# A nanobody interface on ribosomal RNA small subunit methyltransferase G

A loop tyrosine, with methionines just before it in the chain, marks the site examined here on bacterial ribosomal RNA small subunit methyltransferase G. All structures and binding effects described below are computed predictions, and none has been measured.

Target sequence: MCNSQTSRVKVLIEILDKAQKLNFLGNAPITDHVKNANGFLEAIRTFSKDNQYGNIIDIGSGGGVPALILIEKLENWSFVLLERKQKRAEFLTQAIRALDVSERVEVVCDEVENVARSMDYMYTADFVTARAFGPPAVTAECACRLLKRNKFLVVSEPPNSENRWVDGNLASTGLSAVKYLKLGISSFQVLQLTNQPSDKLPRRPGIPRKRPLW

Starting nanobody: EVQLVESGGGLVQPGGSLRLSCAASGFTFSNYDMSWVRQAPGKGLEWIGRIYDSGLTAYNPSLKSLVTISRDNSKNTLYLQMNSLRAEDTATYYCARNPPPRFSPRGGRGGALDYWGQGTTVTVSS

The predicted pose of the binder on its target:
Amino acid sequence: MCNSQTSRVKVLIEILDKAQKLNFLGNAPITDHVKNANGFLEAIRTFSKDNQYGNIIDIGSGGGVPALILIEKLENWSFVLLERKQKRAEFLTQAIRALDVSERVEVVCDEVENVARSMDYMYTADFVTARAFGPPAVTAECACRLLKRNKFLVVSEPPNSENRWVDGNLASTGLSAVKYLKLGISSFQVLQLTNQPSDKLPRRPGIPRKRPLW
Amino acid sequence: EVQLVESGGGLVQPGGSLRLSCAASGFTFSNYDMSWVRQAPGKGLEWIGRIYDSGLTAYNPSLKSLVTISRDNSKNTLYLQMNSLRAEDTATYYCARNPPPRFSPRGGRGGALDYWGQGTTVTVSS
Repeated sequence: MCNSQTSRVKVLIEILDKAQKLNFLGNAPITDHVKNANGFLEAIRTFSKDNQYGNIIDIGSGGGVPALILIEKLENWSFVLLERKQKRAEFLTQAIRALDVSERVEVVCDEVENVARSMDYMYTADFVTARAFGPPAVTAECACRLLKRNKFLVVSEPPNSENRWVDGNLASTGLSAVKYLKLGISSFQVLQLTNQPSDKLPRRPGIPRKRPLW
Repeated sequence: EVQLVESGGGLVQPGGSLRLSCAASGFTFSNYDMSWVRQAPGKGLEWIGRIYDSGLTAYNPSLKSLVTISRDNSKNTLYLQMNSLRAEDTATYYCARNPPPRFSPRGGRGGALDYWGQGTTVTVSS
């Protein structure tokens, strides 16, 4: 039985390298992707307080960052990885098998708008993570119905994105912006689901991007 | 042992209103999502809605305008408020417990309702 942390880290690095070769993950050095994922990890640990268990839904999982790194760091947590593109979802499924985490990780190949309305996923997440998913309005609309009440959306922010959330019309989403975190060169916006989302949200697939709420 | 006991059913005129109650015991009520389901005579089960442990709600879209689900965790009681009742709302109404969230590390199951009450009958007739 192999339970070496070095062996699992080697498998993870090989998976991320493959993701880059397939163009599912950006060409930045893998060490930069790990630093970004560690920022998500710090946000999750800060806002989960004493909880040692929880459910994370990663929207637009792509080549597996931050999701695959968080999966390895948060061993007692369950994960749902949402990815609409079939080939990327297949890659993630193979990655989950290679990391031997299938009992606590699921890949769902569908539009986030559809998943958020499914009784299997609606209001189930302690955290929703988003990296390069879309503009703030799109991310907020797509994520809000996935969250448990008083639980958190964590969004990785591009450079020079200060105040993207200050003027946002978040009322219909039920989200409130609660913390902006600068963690080295990475920045994160944390939002909390403080009210029930409007019954109209999320709108059907594609509409949030075509006609964002703000 | 887990017990769910519905009450408040009976005969009501069309256009009327009724509030059903479900008394829960044998588990920590506040930690569980709860659902209402109904079955009209000769028909299959129809899911009405779910209330999460947090108080958030999700409804069957076809029934959303007719019903409101609420809970009182201090009394271990689940409620179903029904308004503007019609003859087709005649059914046996069940409360049921949702299992722990899907993909819990502790092996909880999602989707299926694990414990059911015996039901209370609502008849809508003039």

Residues are numbered sequentially along each chain, not by an antibody scheme. Each candidate is built from and compared with the template, the best design so far, and all substitutions are in the nanobody.

## CDR2 and the flanking CDR3 contacts

The first candidate combines Ala58Asp in CDR2 with Pro105Glu in CDR3. Ala58 rests against target Met119 and Met122, and Pro105 against target Tyr53. Predicted binding is weaker, and no reliable pose emerges. Both substitutions put charge at largely nonpolar contacts, so either could be responsible.

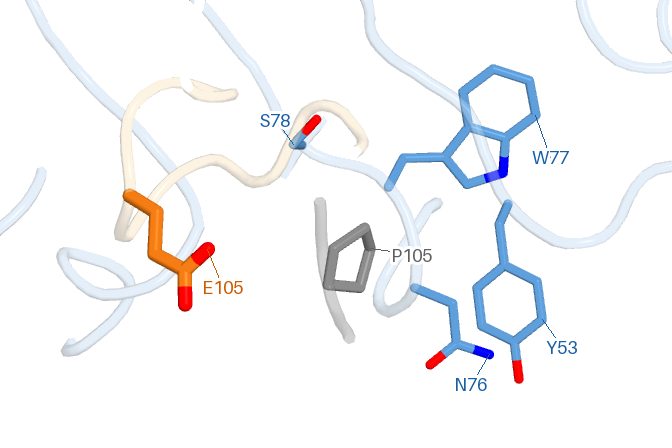
Pro105Glu is overlaid on the earlier pose near target Tyr53 and Ser78, with the old side chain gray, the new one orange and target residues blue. Each close-up shows one of several predicted models, with close polar atoms joined by dashes; the text counts only contacts that most of the models share.

Ser54Gly removes a CDR2 side chain that lies against target Arg149. The predicted effect is strongly positive, and this candidate becomes the template. Gly54 hydrogen-bonds to target Arg149 through its backbone, suggesting that glycine's small size and flexibility let the loop approach more favorably.

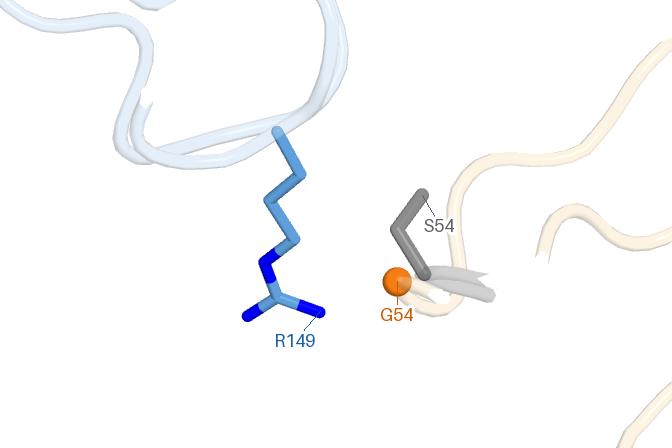
Ser54Gly is shown beside target Arg149.

Tyr52Gly, Gly55Gln and Leu56Asp are then made together. Tyr52 contacts target Tyr123, Gly55 grazes target Arg149, and Leu56 sits among target Tyr123, Arg149 and Gln196. This candidate is expected to be a much weaker binder. It cannot be placed with confidence, plausibly because both hydrophobic partners of the target tyrosine are gone.

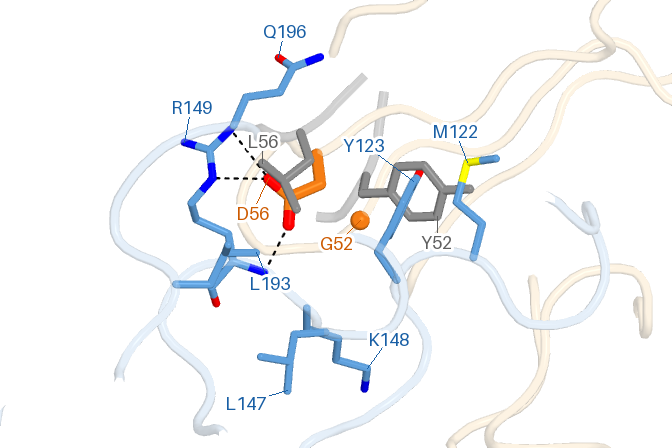
Leu56Asp and Tyr52Gly appear with target Tyr123, Arg149 and Gln196.

Another candidate carries Gly54Glu, Leu56Asp and Gly107Ser. Gly54 supplies the backbone bond to target Arg149, Leu56 lies against that residue and its neighbors, and Gly107 has no lasting contact. Predicted binding is far weaker, with no dependable pose. Although acids might seem suited to a nearby arginine, they probably cost too much in loop geometry and nonpolar packing.

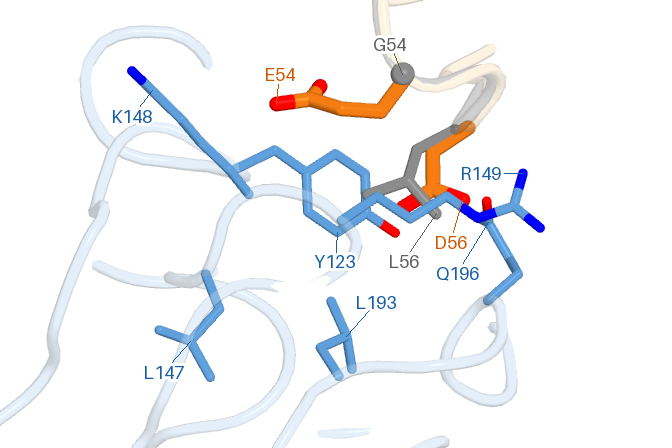
Leu56Asp and Gly54Glu are overlaid on the earlier pose near target Tyr123, Arg149 and Gln196.

Gly54Asp alters the same glycine, together with Phe103Tyr, at a ring that meets target Tyr53 in this template. The pair is expected to hurt. Tyr103 keeps that contact and Asp54 bonds to the backbone of target Arg149, but nanobody Lys64 loses its salt bridge to target Asp199. The cost may therefore arise partly away from the substituted positions.

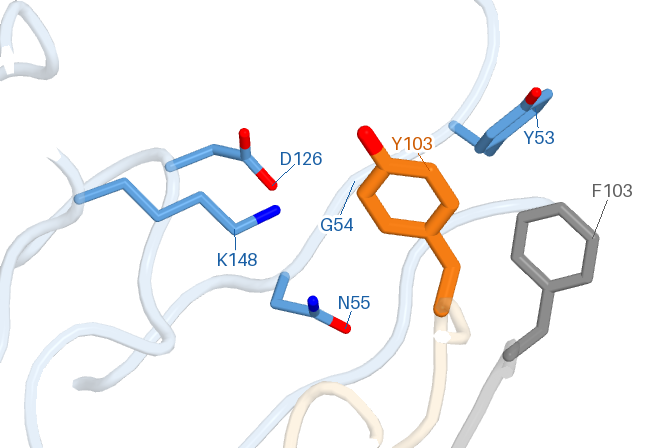
Phe103Tyr is shown with target Tyr53, Asn55 and Lys148.

Tyr52Ile, made alone, replaces the ring that leans on target Tyr123. Its predicted effect is strongly negative, and the nanobody's placement becomes uncertain. Hydrophobicity alone appears insufficient here, as a branched aliphatic side chain lacks the reach and flat face of an aromatic ring.

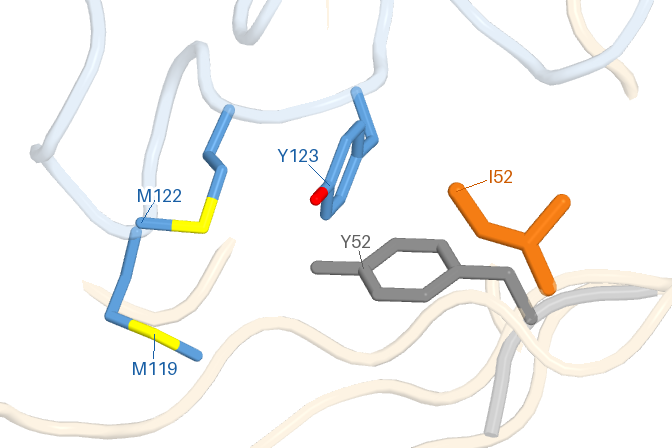
Tyr52Ile is shown with target Met119, Met122 and Tyr123.

Tyr52Ile next accompanies Leu56Met and Arg109Tyr. Tyr52 and Leu56 share target Tyr123, while Arg109 touches target Thr124 and lies near the like charge of target Lys148. Predicted binding is much weaker, and no pose is trustworthy. The isoleucine could explain this alone, and any relief of charge repulsion fails to compensate.

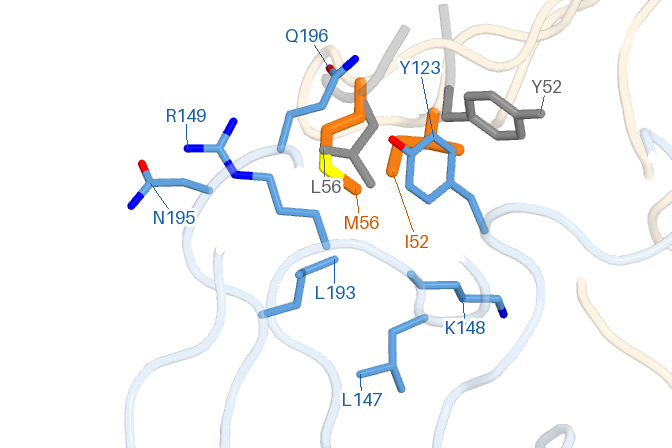
Leu56Met and Tyr52Ile appear beside target Tyr123, Arg149 and Gln196.

## The middle of CDR3 and the CDR2 backbone

Gly107Asn adds a side chain at a CDR3 position with no persistent target contact. Predicted binding is essentially unchanged, and the template is retained. Asn107 also finds no partner, which probably explains the tolerance, although nanobody Arg109 moves from target Thr124 to target Asp120 and Tyr121.

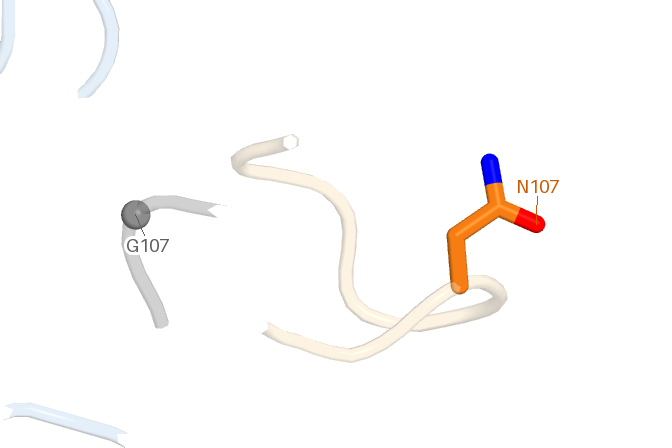
Gly107Asn is shown with the earlier nanobody overlaid on the candidate's pose and no target residue near enough to draw.

Gly55Arg and Thr57Ala change a glycine that brushes target Arg149 and a threonine whose backbone bonds to target Gln196. Together they are expected to hurt greatly. No reliable pose is available, but an arginine could repel the target arginine or strain a turn that needs glycine.

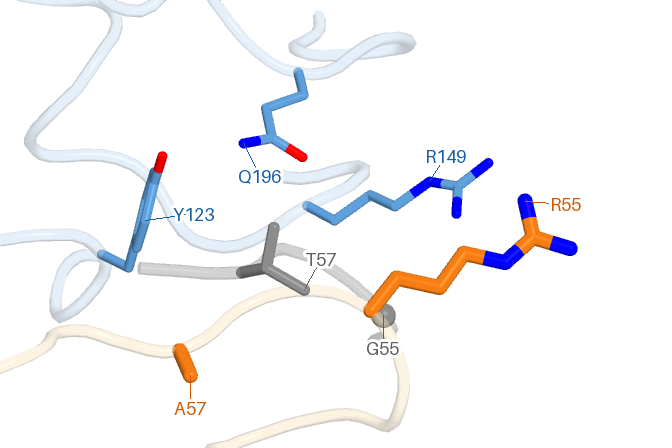
Gly55Arg and Thr57Ala appear with target Tyr123, Arg149 and Gln196.

Thr57Ala is also paired with Arg106Gly, so that both the backbone bond to target Gln196 and the salt bridge from nanobody Arg106 to target Glu106 are involved. Predicted binding is stronger, and both substitutions enter the template. The pose shifts, leaving Ala57 only marginally in contact and Gly106 without a steady partner. Nanobody Tyr52 gains a bond to the backbone of target Met119, and Phe103 leaves target Tyr53 for target Glu103 and Arg104.

The benefit may come from this repositioning, though neither substitution can be credited alone. The result also points to Gly55Arg as the likelier problem in the preceding candidate.

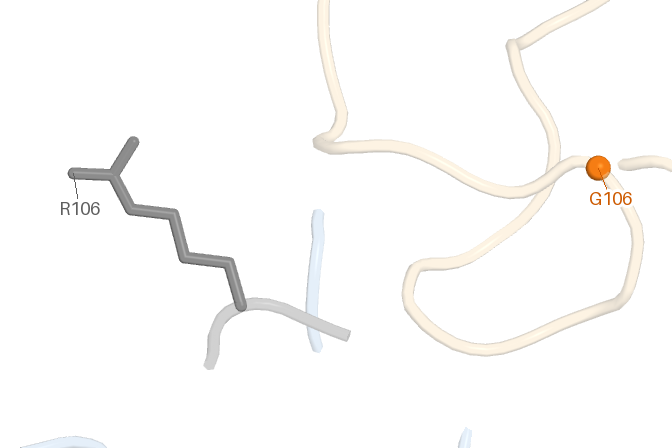
Arg106Gly is shown with the earlier nanobody overlaid on the candidate's pose and no target residue within drawing range.

## The aromatic positions and their neighbors

Arg50Tyr, Tyr52Val and Gly110Leu are introduced together. Arg50 contacts target Met119, Tyr52 bonds to that residue's backbone and covers target Met122, Tyr123 and Thr124, and Gly110 skims target Asp120. The predicted effect is strongly negative, with no well-defined pose. Loss of the ring at position 52 is a likely cause, given the result with isoleucine.

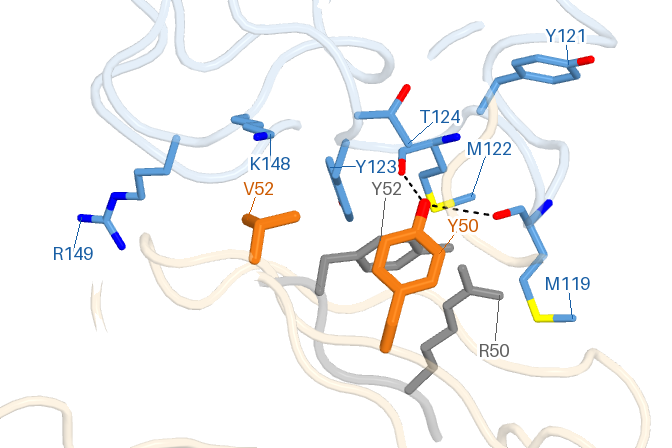
Tyr52Val and Arg50Tyr are shown with target Met119, Met122 and Tyr123.

Ala58Leu enlarges a residue in light contact with target Met122, while Phe103Lys replaces a ring lying along target Glu103 through Glu106. A much weaker binder is expected, and its position is unresolved. Crowding at position 58 or lost aromatic packing at 103 could each account for this.

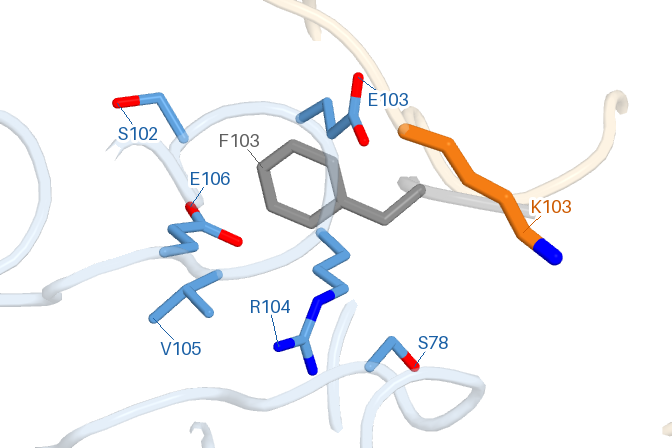
Phe103Lys is overlaid on the earlier pose beside target Glu103, Arg104, Val105 and Glu106.

The next candidate combines Tyr52Trp, Asp53Gln and Arg102His. Tyr52 lies on the target loop around Tyr123, Asp53 just reaches target Lys148, and Arg102 forms a salt bridge with target Glu106. The set is expected to help, and all three are carried forward.

Trp52 covers target Met119, Met122 and Tyr123 and bonds to the backbone of Met122. His102 hydrogen-bonds to target Glu106 and meets target Tyr121, whereas Gln53 has no stable contact. Nanobody Ala57 regains the backbone bond to target Gln196, and Phe103 moves to target Asn55 and Thr124. The larger indole plausibly suits the methionine-rich loop, but its contribution is not isolated.

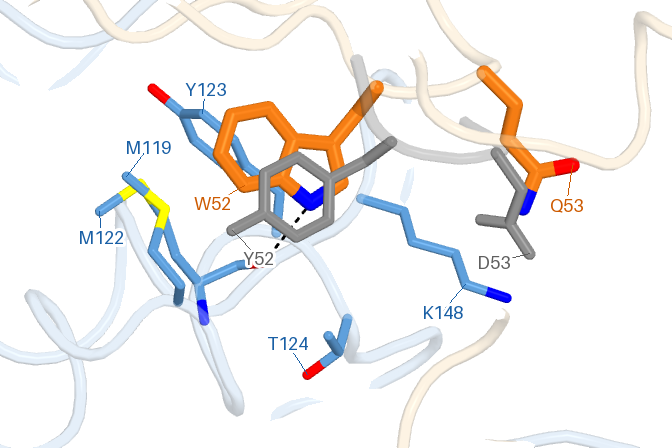
Tyr52Trp and Asp53Gln appear with target Met119, Met122, Tyr123 and Lys148.

Trp52Val and Ala57Leu replace that indole and the alanine bonded to target Gln196. Predicted binding is far weaker, and the complex cannot be modelled confidently. Valine probably leaves the target loop poorly covered, while the leucine's share of the effect is unknown.

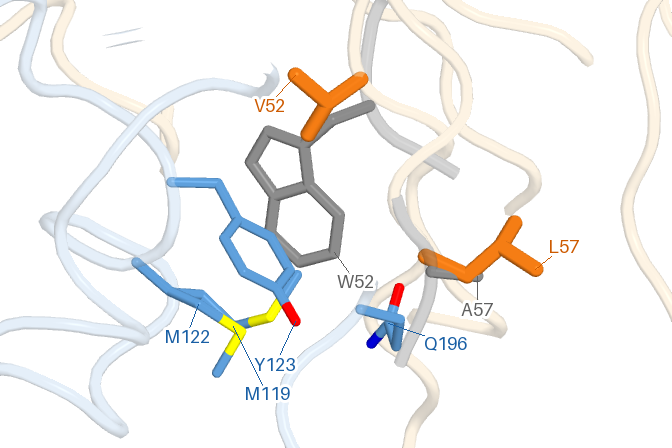
Trp52Val and Ala57Leu are shown with target Met119, Met122, Tyr123 and Gln196.

Trp52Tyr and Gly54Asp alter the ring on target Tyr123 and the glycine bonded to target Arg149. The predicted effect is large and negative. The nanobody adopts a different pose, in which Tyr52 lies against target Lys148 and Arg149, bonding to the latter's backbone, and Asp54 has no consistent partner. Since tyrosine serves in earlier templates, the aspartate is suspect, though this template may also depend on tryptophan.

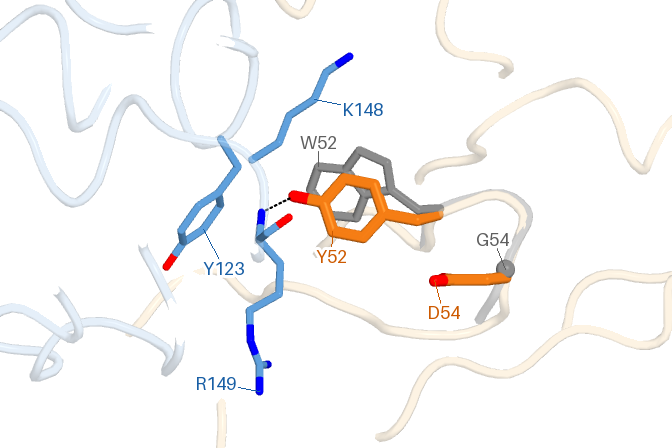
Trp52Tyr and Gly54Asp appear near target Tyr123, Lys148 and Arg149, with the earlier nanobody overlaid on the candidate's pose.

Phe103Val, Arg109His and Gly110Tyr all fall in CDR3. Phe103 rests on target Asn55, Val80 and Thr124, Arg109 forms salt bridges with target Glu106 and Asp120, and the Gly110 backbone bonds to that aspartate. This candidate is expected to be a much weaker binder. In a shifted pose, Val103 and Tyr110 lack steady contacts, His109 scarcely reaches target Asp120, and nanobody His102 loses its bond to target Glu106. CDR3 seems to lose several supports at once.

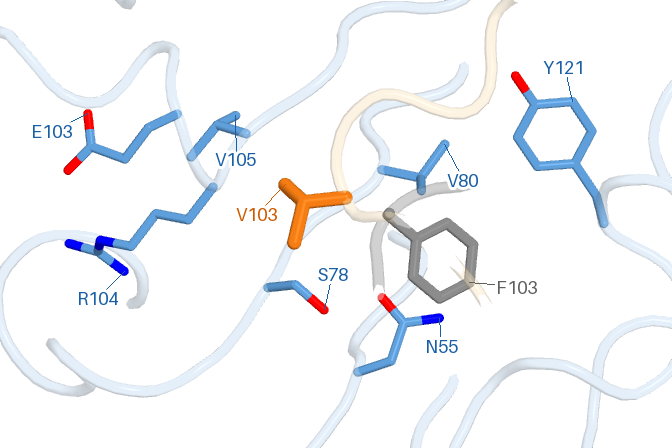
Phe103Val is shown with target Asn55, Ser78 and Val80.

## The interface as a whole

The best design carries Tyr52Trp, Asp53Gln, Ser54Gly, Thr57Ala, Arg102His and Arg106Gly. Its predicted binding is much stronger than that of the starting nanobody, and its interface is modelled with moderate confidence.

Final sequence: EVQLVESGGGLVQPGGSLRLSCAASGFTFSNYDMSWVRQAPGKGLEWIGRIWQGGLAAYNPSLKSLVTISRDNSKNTLYLQMNSLRAEDTATYYCARNPPPHFSPGGGRGGALDYWGQGTTVTVSS

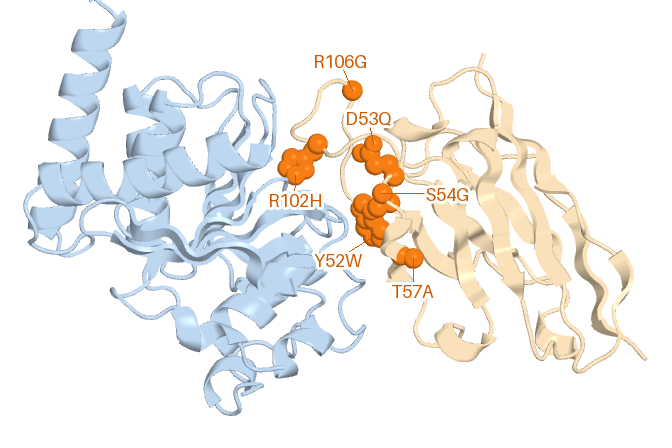
The final complex shows the target in pale blue and the nanobody in pale orange, with side chains that differ from the start as orange spheres.

The predictions favor a CDR2 with an aromatic residue at position 52, tryptophan in the best design, against target Met119, Met122 and Tyr123, and glycine at 54 beside target Arg149. Single substitutions support both the ring and the glycine. Combined substitutions suggest, less directly, keeping glycine at 55, leucine at 56 and small residues at 57 and 58.

In CDR3, the favored arrangement has an aromatic ring at 103, a hydrogen-bonding partner for target Glu106 at 102, and Arg109 and Gly110 facing target Asp120. Framework Trp47 and Lys64 add contacts with target Met119 and Asp199, respectively. The predictions argue against branched aliphatic residues at 52 and, more tentatively, against acids at 54, 56 or 58 and bulky replacements for the interface glycines.